A phenylalanine, one of a pair on neighbouring helical turns, marked the binding site on FlgN protein from Maledivibacter halophilus, amid a long stretch of hydrophobic and charged side chains. Nothing was measured experimentally; all structures and binding effects were computed predictions.

Target sequence: MVDIMENQNIIKKLIHISKEKKALMQNIFDLTNRQRRFLELEKIETVLKQIDLKDKYISEVDELDVKFYTLFNELKKNLAVDSIDKMDVEKYPQMKILKDIVKKILKLTEKIKIVDNQNINMLKQDMDEIRDKLKGVKKGQKATNAYGAYKNQISSMFFDKKK

Starting minibinder: MFTEKEIKRILFRLRDGYEDVLGGDPDEEIEVVTEEEEERKEKRKPKRKIRAETYGELVKWLKKDDQ

Modelled complex:
């Protein structure tokens, strides 16, 4: 009886921590979505400031994940299980609530991963362009003609492709 | 356009945050340029391990029951 109440309290704490994590990850997702615009503006100071704010949210997630880990392992120890899937859900119906929140966190994690990868790939493409320009300058030939064509193409890209 | 050095710095910060939040893929390497970047990476390793272990189990739990 006392063990059941203690375990119910642990599950309530896990749910609370998960709700806080979900909110922080929504903030991280919002920042990650806006990050593309800041990268396109090419202002290093602004980009780094946004990354610093994102880092603060990630640090708060880190703290929540440590608290979750401790309570999660305590719960498994109290229930004498080595895996959470062996838990008696009929005794602890609040685990359904926890499962639903964790599922939402994982879906949000995947959305963040997709947008992060897009931002990373854009920067890798920019780096490749820089390296290609340096190869063209070192060779010296046709640099004037290539530079003129490249410049016109870039201008068209900025005015048209963003739509 | 950012300089190559600026792009490397941004990529490190984006990839580093990616690993922290997503429990993600530690095998994807971004070039580490400075001692500060190396120290930052080392400080985060223990917390990433905790997240990966916990959420690895949670992922398995979700796949079994809600398939």
């Amino acid at each position: 009886m006392v063990d059941i109440m203690e375990n119910q309290n642990i599950i309530k704490k896990l749910i609370h921590i998960s709700k806080e994590k979900k909110a922080l990850m929504q903030n991280i997702f919002d920042l990650t979505n806006r990050q593309r615009r800041f990268l396109e503006l090419e202002k290093i100071e602004t980009v780094l400031k946004q990354i610093d704010l994102k880092d603060k949210y990630i640090s708060e997630v880190d703290e929540l994940d440590v608290k979750f880990y401790t309570l999660f392992n305590e719960l498994k120890k109290n229930l004498a299980v080595d895996s959470i899937d062996k838990m008696d859900v009929e005794k602890y119906p609040q685990m359904k609530i926890l499962k639903d929140i964790v599922k939402k966190i994982l879906k949000l994690t995947e959305k963040i991963k997709i947008v992060d990868n897009q931002n990373i790939n854009m920067l890798k493409q920019d780096m490749d362009e820089i390296r290609d320009k340096l190869k063209g300058v070192k060779k010296g030939q046709k640099a004037t003609n290539a530079y003129g064509a490249y410049k016109n193409q870039i201008s068209s890209m900025f005015f048209d492709k963003k739509k | 356009m950012f300089t190559e050095k600026e792009i490397k710095r941004i990529l490190f910060r984006l990839r580093d945050g990616y690993e922290d939040v997503l429990g993600g893929d530690p095998d994807e390497e971004i070039e580490v340029v400075t001692e500060e970047e190396e120290e930052r990476k080392e400080k985060r390793k223990p917390k990433r391990k905790i997240r990966a272990e916990t959420y690895g189990e949670l992922v398995k739990w979700l796949k079994k029951d809600d398939q």

The 67-residue binder met the target mainly through its first and third helices. Every substitution was made in the binder, and each design was compared with its parent, the best design up to that point.

Arg40→His + Thr54→Trp was expected to lower affinity. His40 lost the arginine's salt bridge to target Asp55. Thr54 had sat against target Phe68 and Phe72, whereas the indole lay on target Asp65, Val66 and Tyr69, perhaps too bulky for the original spot. Either change could have been responsible.

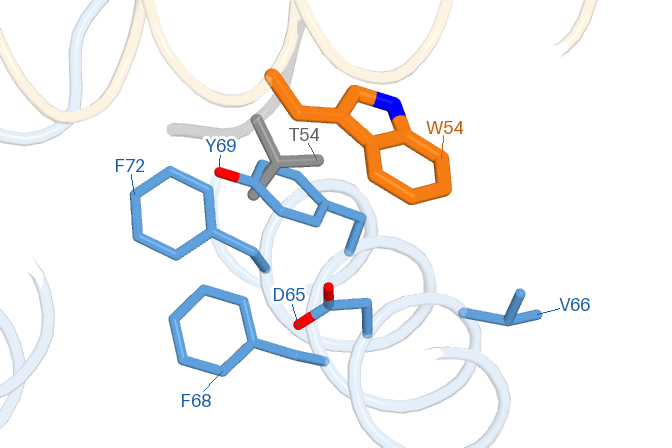
Thr54→Trp near target Asp65, Val66, Phe68, Tyr69 and Phe72, with the old side chain gray, the new one orange and target residues blue. Here and below, any dashes link polar atoms that lie close in one sampled model; the text counts only contacts that most of the models share.

With Glu53→Met, predicted binding worsened sharply. The third-helix glutamate had only grazed target Tyr69, and the variant could not be placed reliably on the target. So small a contact did not explain the loss.

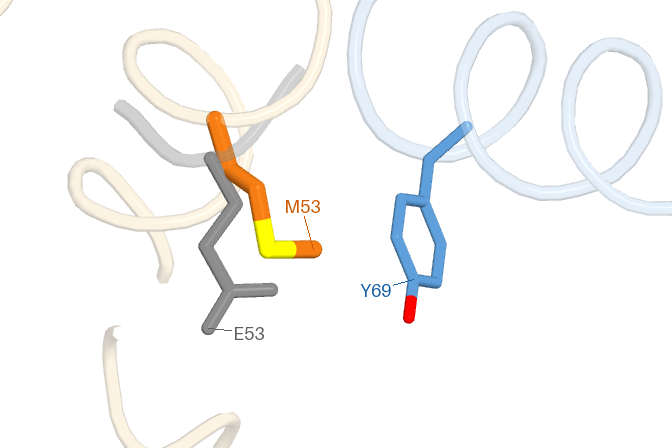
Glu53→Met beside target Tyr69.

Arg13→Tyr gave an interface likely equal to the parent's. This first-helix position kept its packing on target Ile51 but gave up a salt bridge to target Asp52, which was apparently dispensable. The parent was retained.

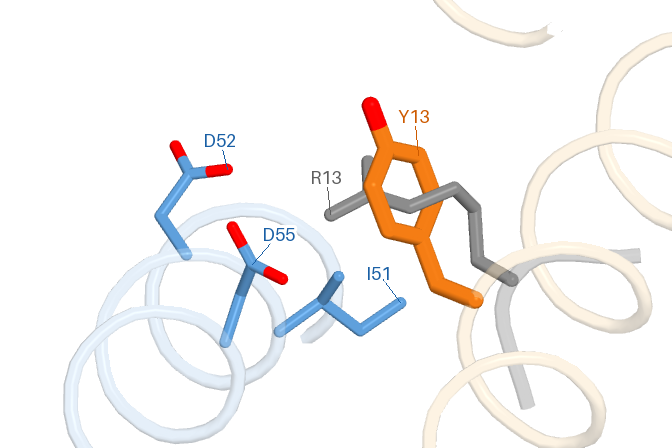
Arg13→Tyr near target Ile51, Asp52 and Asp55.

Phe2→Tyr + Trp61→Glu was expected to lower affinity greatly, and no dependable complex emerged. Phe2, in the N-terminal loop, had rested on target Leu39, Glu42, Lys43 and Ile44, and Trp61 had covered target Ile84, Asp85, Met95 and Lys99. Replacing a broad ring with a carboxylate was plausibly costly, but neither substitution was tested alone.

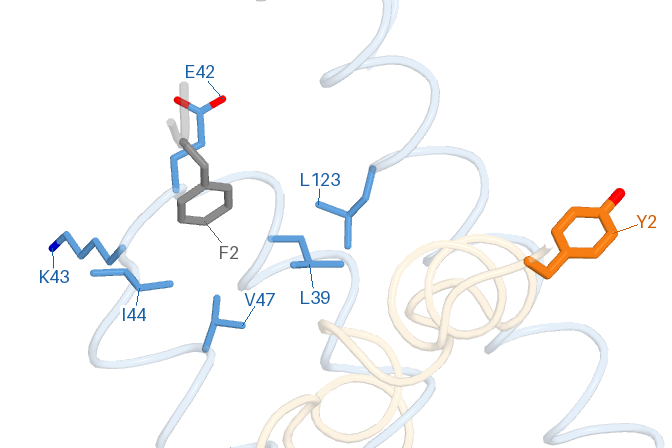
Phe2→Tyr, laid onto the parent's pose, near target Leu39, Glu42, Lys43 and Ile44.

Predicted binding also fell steeply with Tyr55→Phe + Asp65→Asn, leaving the binder's placement uncertain. In the parent's third helix, Tyr55 had hydrogen-bonded to target Lys21 and Asp65 had paired with target Lys99. The pair of changes removed both the hydroxyl and the charge, so their effects were inseparable.

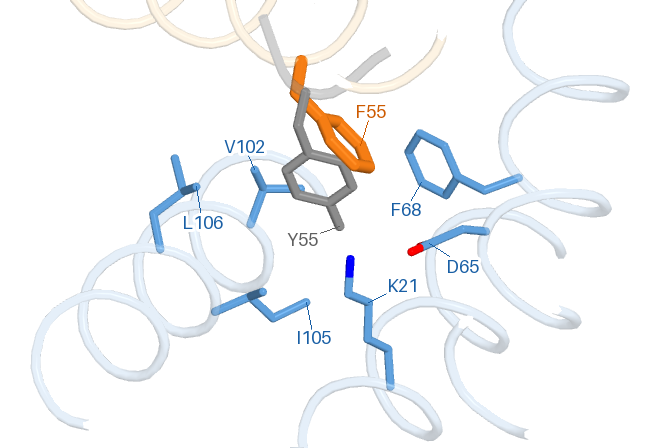
Tyr55→Phe, laid onto the parent's pose, near target Lys21, Phe68 and Leu106.

The interface with Arg9→Met was likely worse than the parent's. Methionine settled against target Leu48, which the first-helix arginine had merely brushed, while binder Phe2 lost contact with target Lys43. These shifts offered no clear explanation.

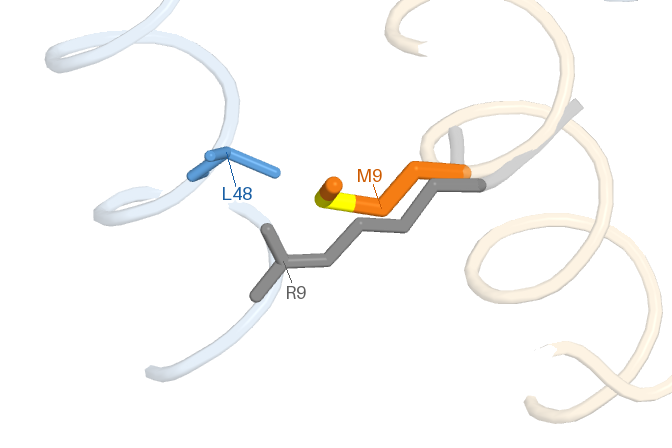
Arg9→Met beside target Leu48.

Phe2→Ala + Leu58→Thr was expected to weaken binding severely and yielded no trustworthy bound structure. Alanine removed the ring from the patch around target Leu39 and Ile44. Threonine put a short, polar side chain where leucine had fitted among target Phe68, Phe72 and Val102. Hydrophobic packing probably suffered at both ends of the interface.

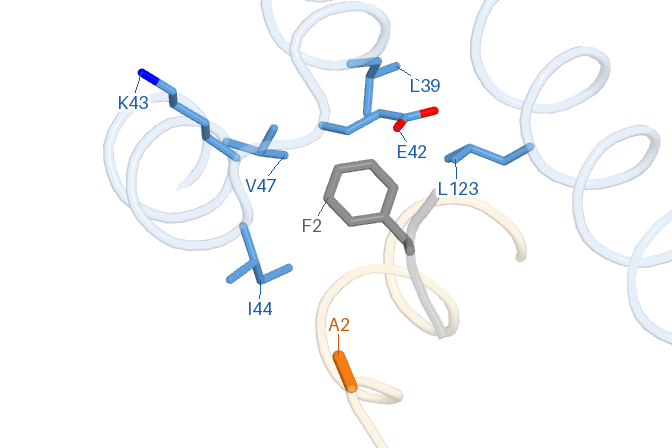
Phe2→Ala, laid onto the parent's pose, near target Leu39, Glu42, Lys43 and Ile44.

With Asp25→Glu + Lys47→Phe, predicted binding improved. Loop position 25 made no lasting contact in either form. In the third helix, Phe47 kept the lysine's packing on target Asp62 and also reached target Val66, a suitable partner for a nonpolar ring. Elsewhere, binder Arg15 and Asp27 gained salt bridges to target Asp116 and Lys124, respectively. Credit could not be divided, and both substitutions entered the new parent.

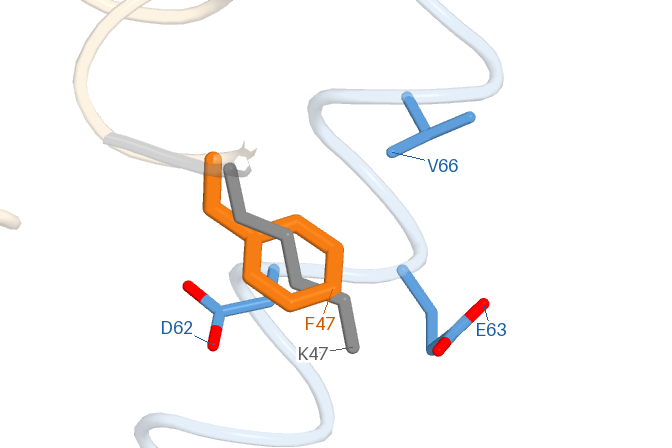
Lys47→Phe near target Asp62, Glu63 and Val66.

Arg51→Leu gave a modelled interface poorer than the parent's. The third-helix arginine had bridged target Asp62 and Asp65, while leucine hardly reached target Lys21 and Asp65. Binder Tyr55 also lost its hydrogen bond to target Lys21. The acidic pair appeared to need a positive partner.

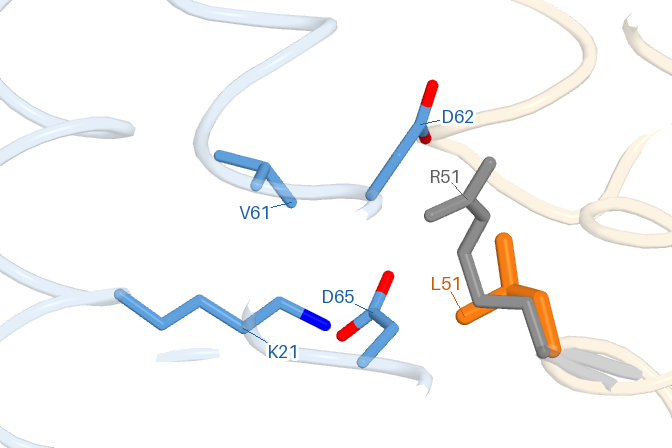
Arg51→Leu near target Lys21, Val61, Asp62 and Asp65.

Tyr18→Leu was expected to raise affinity. In the parent, this second-helix tyrosine had lain on target Lys54 and Ile58; leucine contacted target Ile58, Ile112 and Asp116. Binder Val21 also gained target Val61, and binder Leu22 formed a backbone hydrogen bond with target Lys113. Leucine's compact shape may have let the helix seat better. This design became the parent.

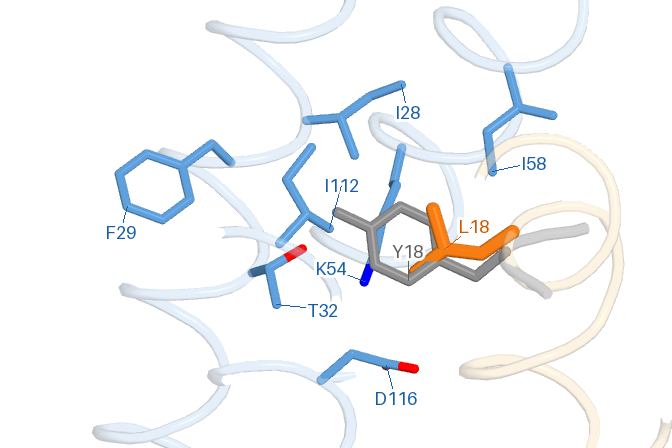
Tyr18→Leu near target Lys54, Ile58, Ile112 and Asp116.

Predicted binding worsened with Val21→Ser. The second-helix valine had packed on target Met25 and Val61, whereas serine moved to target Ile58 and hydrogen-bonded to target Asp62. The salt bridge from binder Arg15 to target Asp116 also disappeared. A new polar bond seemingly could not replace the hydrophobic fit.

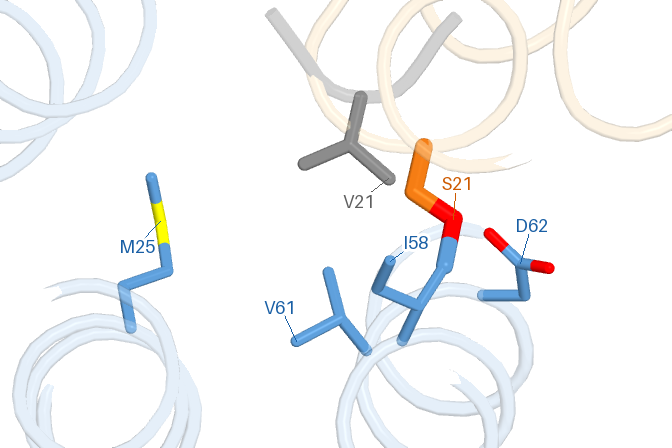
Val21→Ser near target Met25, Ile58, Val61 and Asp62.

The interface with Leu14→Ile was likely about as good as the parent's. Both isomers packed from the first helix onto target Ile51 and Ile120, and isoleucine added target Gln35. The site seemed to accept either shape, and the parent stayed.

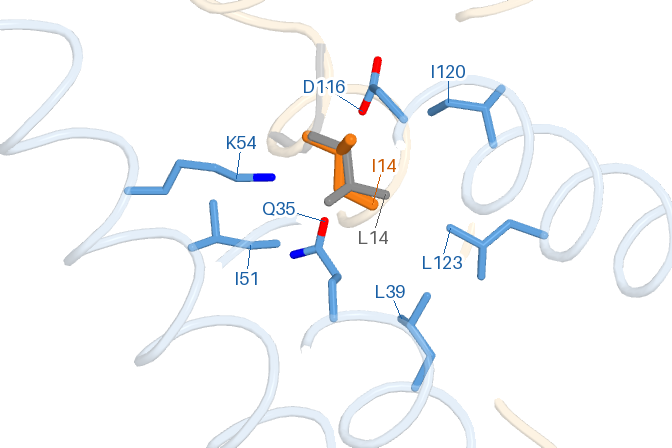
Leu14→Ile near target Gln35, Ile51 and Ile120.

Arg51→Glu was expected to lower affinity. The salt bridges to target Asp62 and Asp65 vanished, and glutamate found no stable partner. As with leucine, losing the positive charge was the probable cause, here perhaps compounded by repulsion.

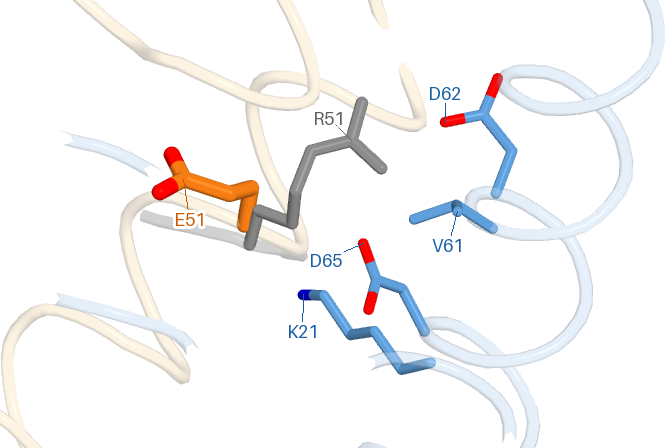
Arg51→Glu near target Lys21, Val61, Asp62 and Asp65.

With Leu14→Ile + Val21→Ser, predicted binding declined. Ile14 left target Ile51 and touched target Gln35, Asp116 and Ile120. Ser21 gave up target Met25 and Val61, only skimming target Thr109, and binder Leu18 slipped off target Ile58 and Ile112. The single-substitution designs pointed to serine as the liability.

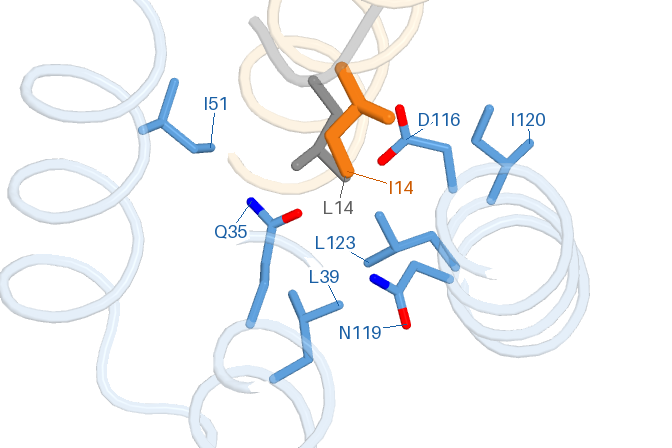
Leu14→Ile near target Gln35, Ile51, Asp116 and Ile120.

Gly23→Leu + Asp65→Glu gave an interface likely better than the parent's. Loop residue Leu23 lightly touched target Leu106 and Lys113, where glycine had made no steady contact. Glu65 preserved the aspartate's packing and salt bridge with target Lys99. The contacts changed too little to explain or apportion the gain. Both substitutions were carried forward.

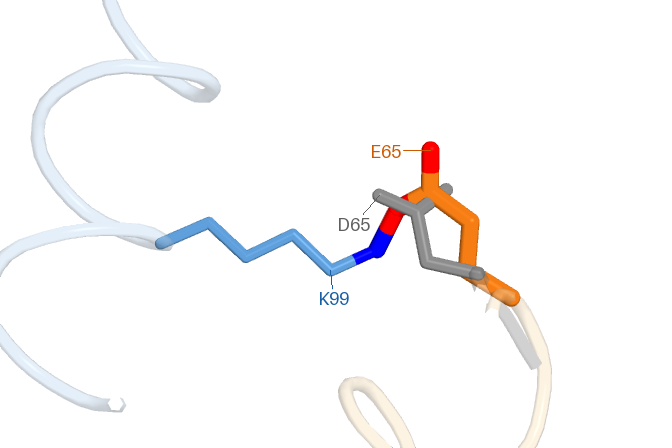
Asp65→Glu beside target Lys99.

Leu14→Ile + Leu62→Ile was expected to lower affinity. Each position kept its partners: target Gln35, Ile51 and Ile120 for the first, and target Lys99, Val102 and Lys103 for the second. Elsewhere, binder Asp27 lost its salt bridge to target Lys124 and binder Tyr55 its hydrogen bond to target Lys21, suggesting a small shift in seating.

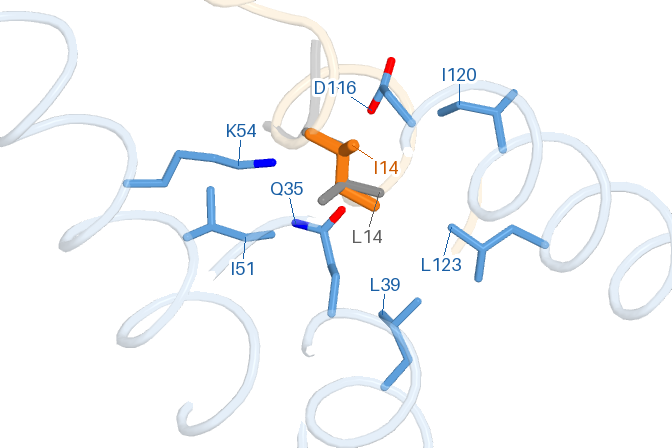
Leu14→Ile near target Gln35, Leu39, Ile51 and Ile120.

With Leu62→Ile alone, predicted binding held steady. The third-helix side chain still lay on target Val102 and the flanking Lys99 and Lys103. Each isoleucine had thus been tolerated singly, so the preceding loss seemed to arise from combining them. The parent was kept.

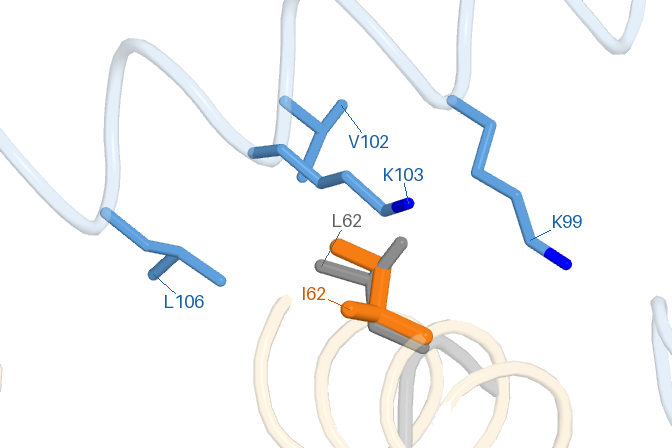
Leu62→Ile near target Lys99, Val102, Lys103 and Leu106.

The modelled interface with Leu14→Ile + Gly17→Gln roughly matched the parent's. Ile14 traded target Gln35 and Ile51 for Asp116, keeping Ile120. Where the loop glycine had scarcely met target Ile58, glutamine packed on target Lys54 and Ile58 and hydrogen-bonded to target Asp55 and the Ile51 backbone. Binder Arg15, however, lost its bonds to target Asp116 and Asn117, possibly cancelling the benefit. Neither substitution was adopted.

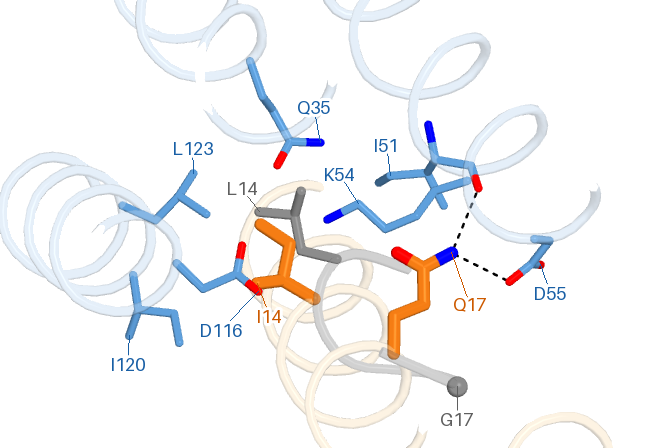
Leu14→Ile + Gly17→Gln near target Gln35, Ile51, Lys54, Asp55, Asp116 and Ile120.

Leu18→Ile + Phe47→Val was expected to reduce affinity. Ile18 kept target Ile58 but exchanged target Asp116 for Lys54, much as the earlier tyrosine had sat. Val47 kept target Asp62 but fell short of target Val66, which binder Ile50 also lost. Either the altered branching or the smaller side chain could have been responsible.

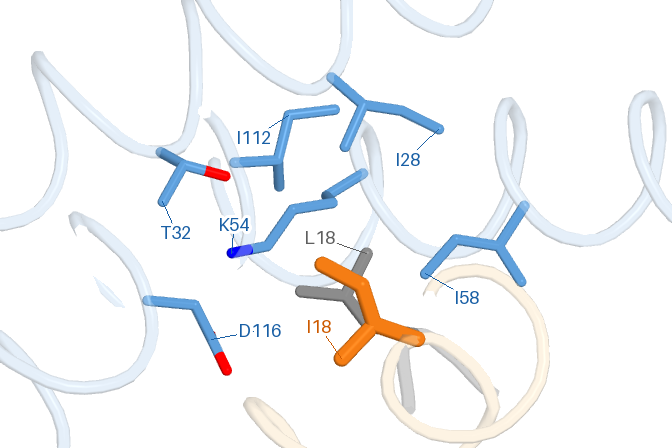
Leu18→Ile near target Lys54, Ile58, Ile112 and Asp116.

The best design overall carried Tyr18→Leu + Gly23→Leu + Asp25→Glu + Lys47→Phe + Asp65→Glu. It was predicted to bind far better than the starting design, with a confidently modelled interface.

Final sequence: MFTEKEIKRILFRLRDGLEDVLLGEPDEEIEVVTEEEEERKEKRKPFRKIRAETYGELVKWLKKEDQ

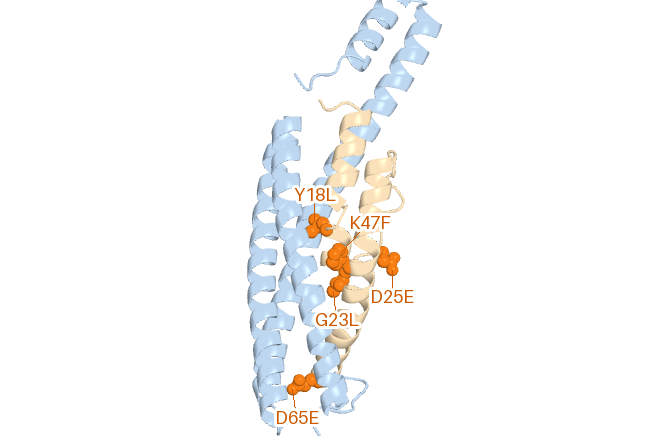
The final complex, with the target pale blue, the binder pale orange and the side chains that differ from the start as orange spheres.

The predictions favored hydrophobic packing along the whole site. Binder Phe2 covered target Leu39 and Ile44, and either leucine or isoleucine served at binder position 14 against target Ile120. In the second helix, leucine was preferred to tyrosine at position 18, near target Ile58, and valine to serine at 21, against target Met25 and Val61. In the third, Phe47 reached target Val66, Thr54 and Leu58 met target Phe68 and Phe72, Trp61 covered target Ile84 and Met95, and leucine or isoleucine at 62 lay on target Val102.

Among polar contacts, the clearest preference was for binder Arg51 opposite target Asp62 and Asp65, where neutral and acidic replacements both fared worse. The favored designs also kept binder Tyr55 by target Lys21 and an acid at binder position 65 by target Lys99. The predictions argued against methionine at binder positions 9 and 53, against isoleucine at 14 and 62 together, and, on evidence from paired substitutions only, against shrinking or adding polarity to binder Phe2, Leu58 and Trp61.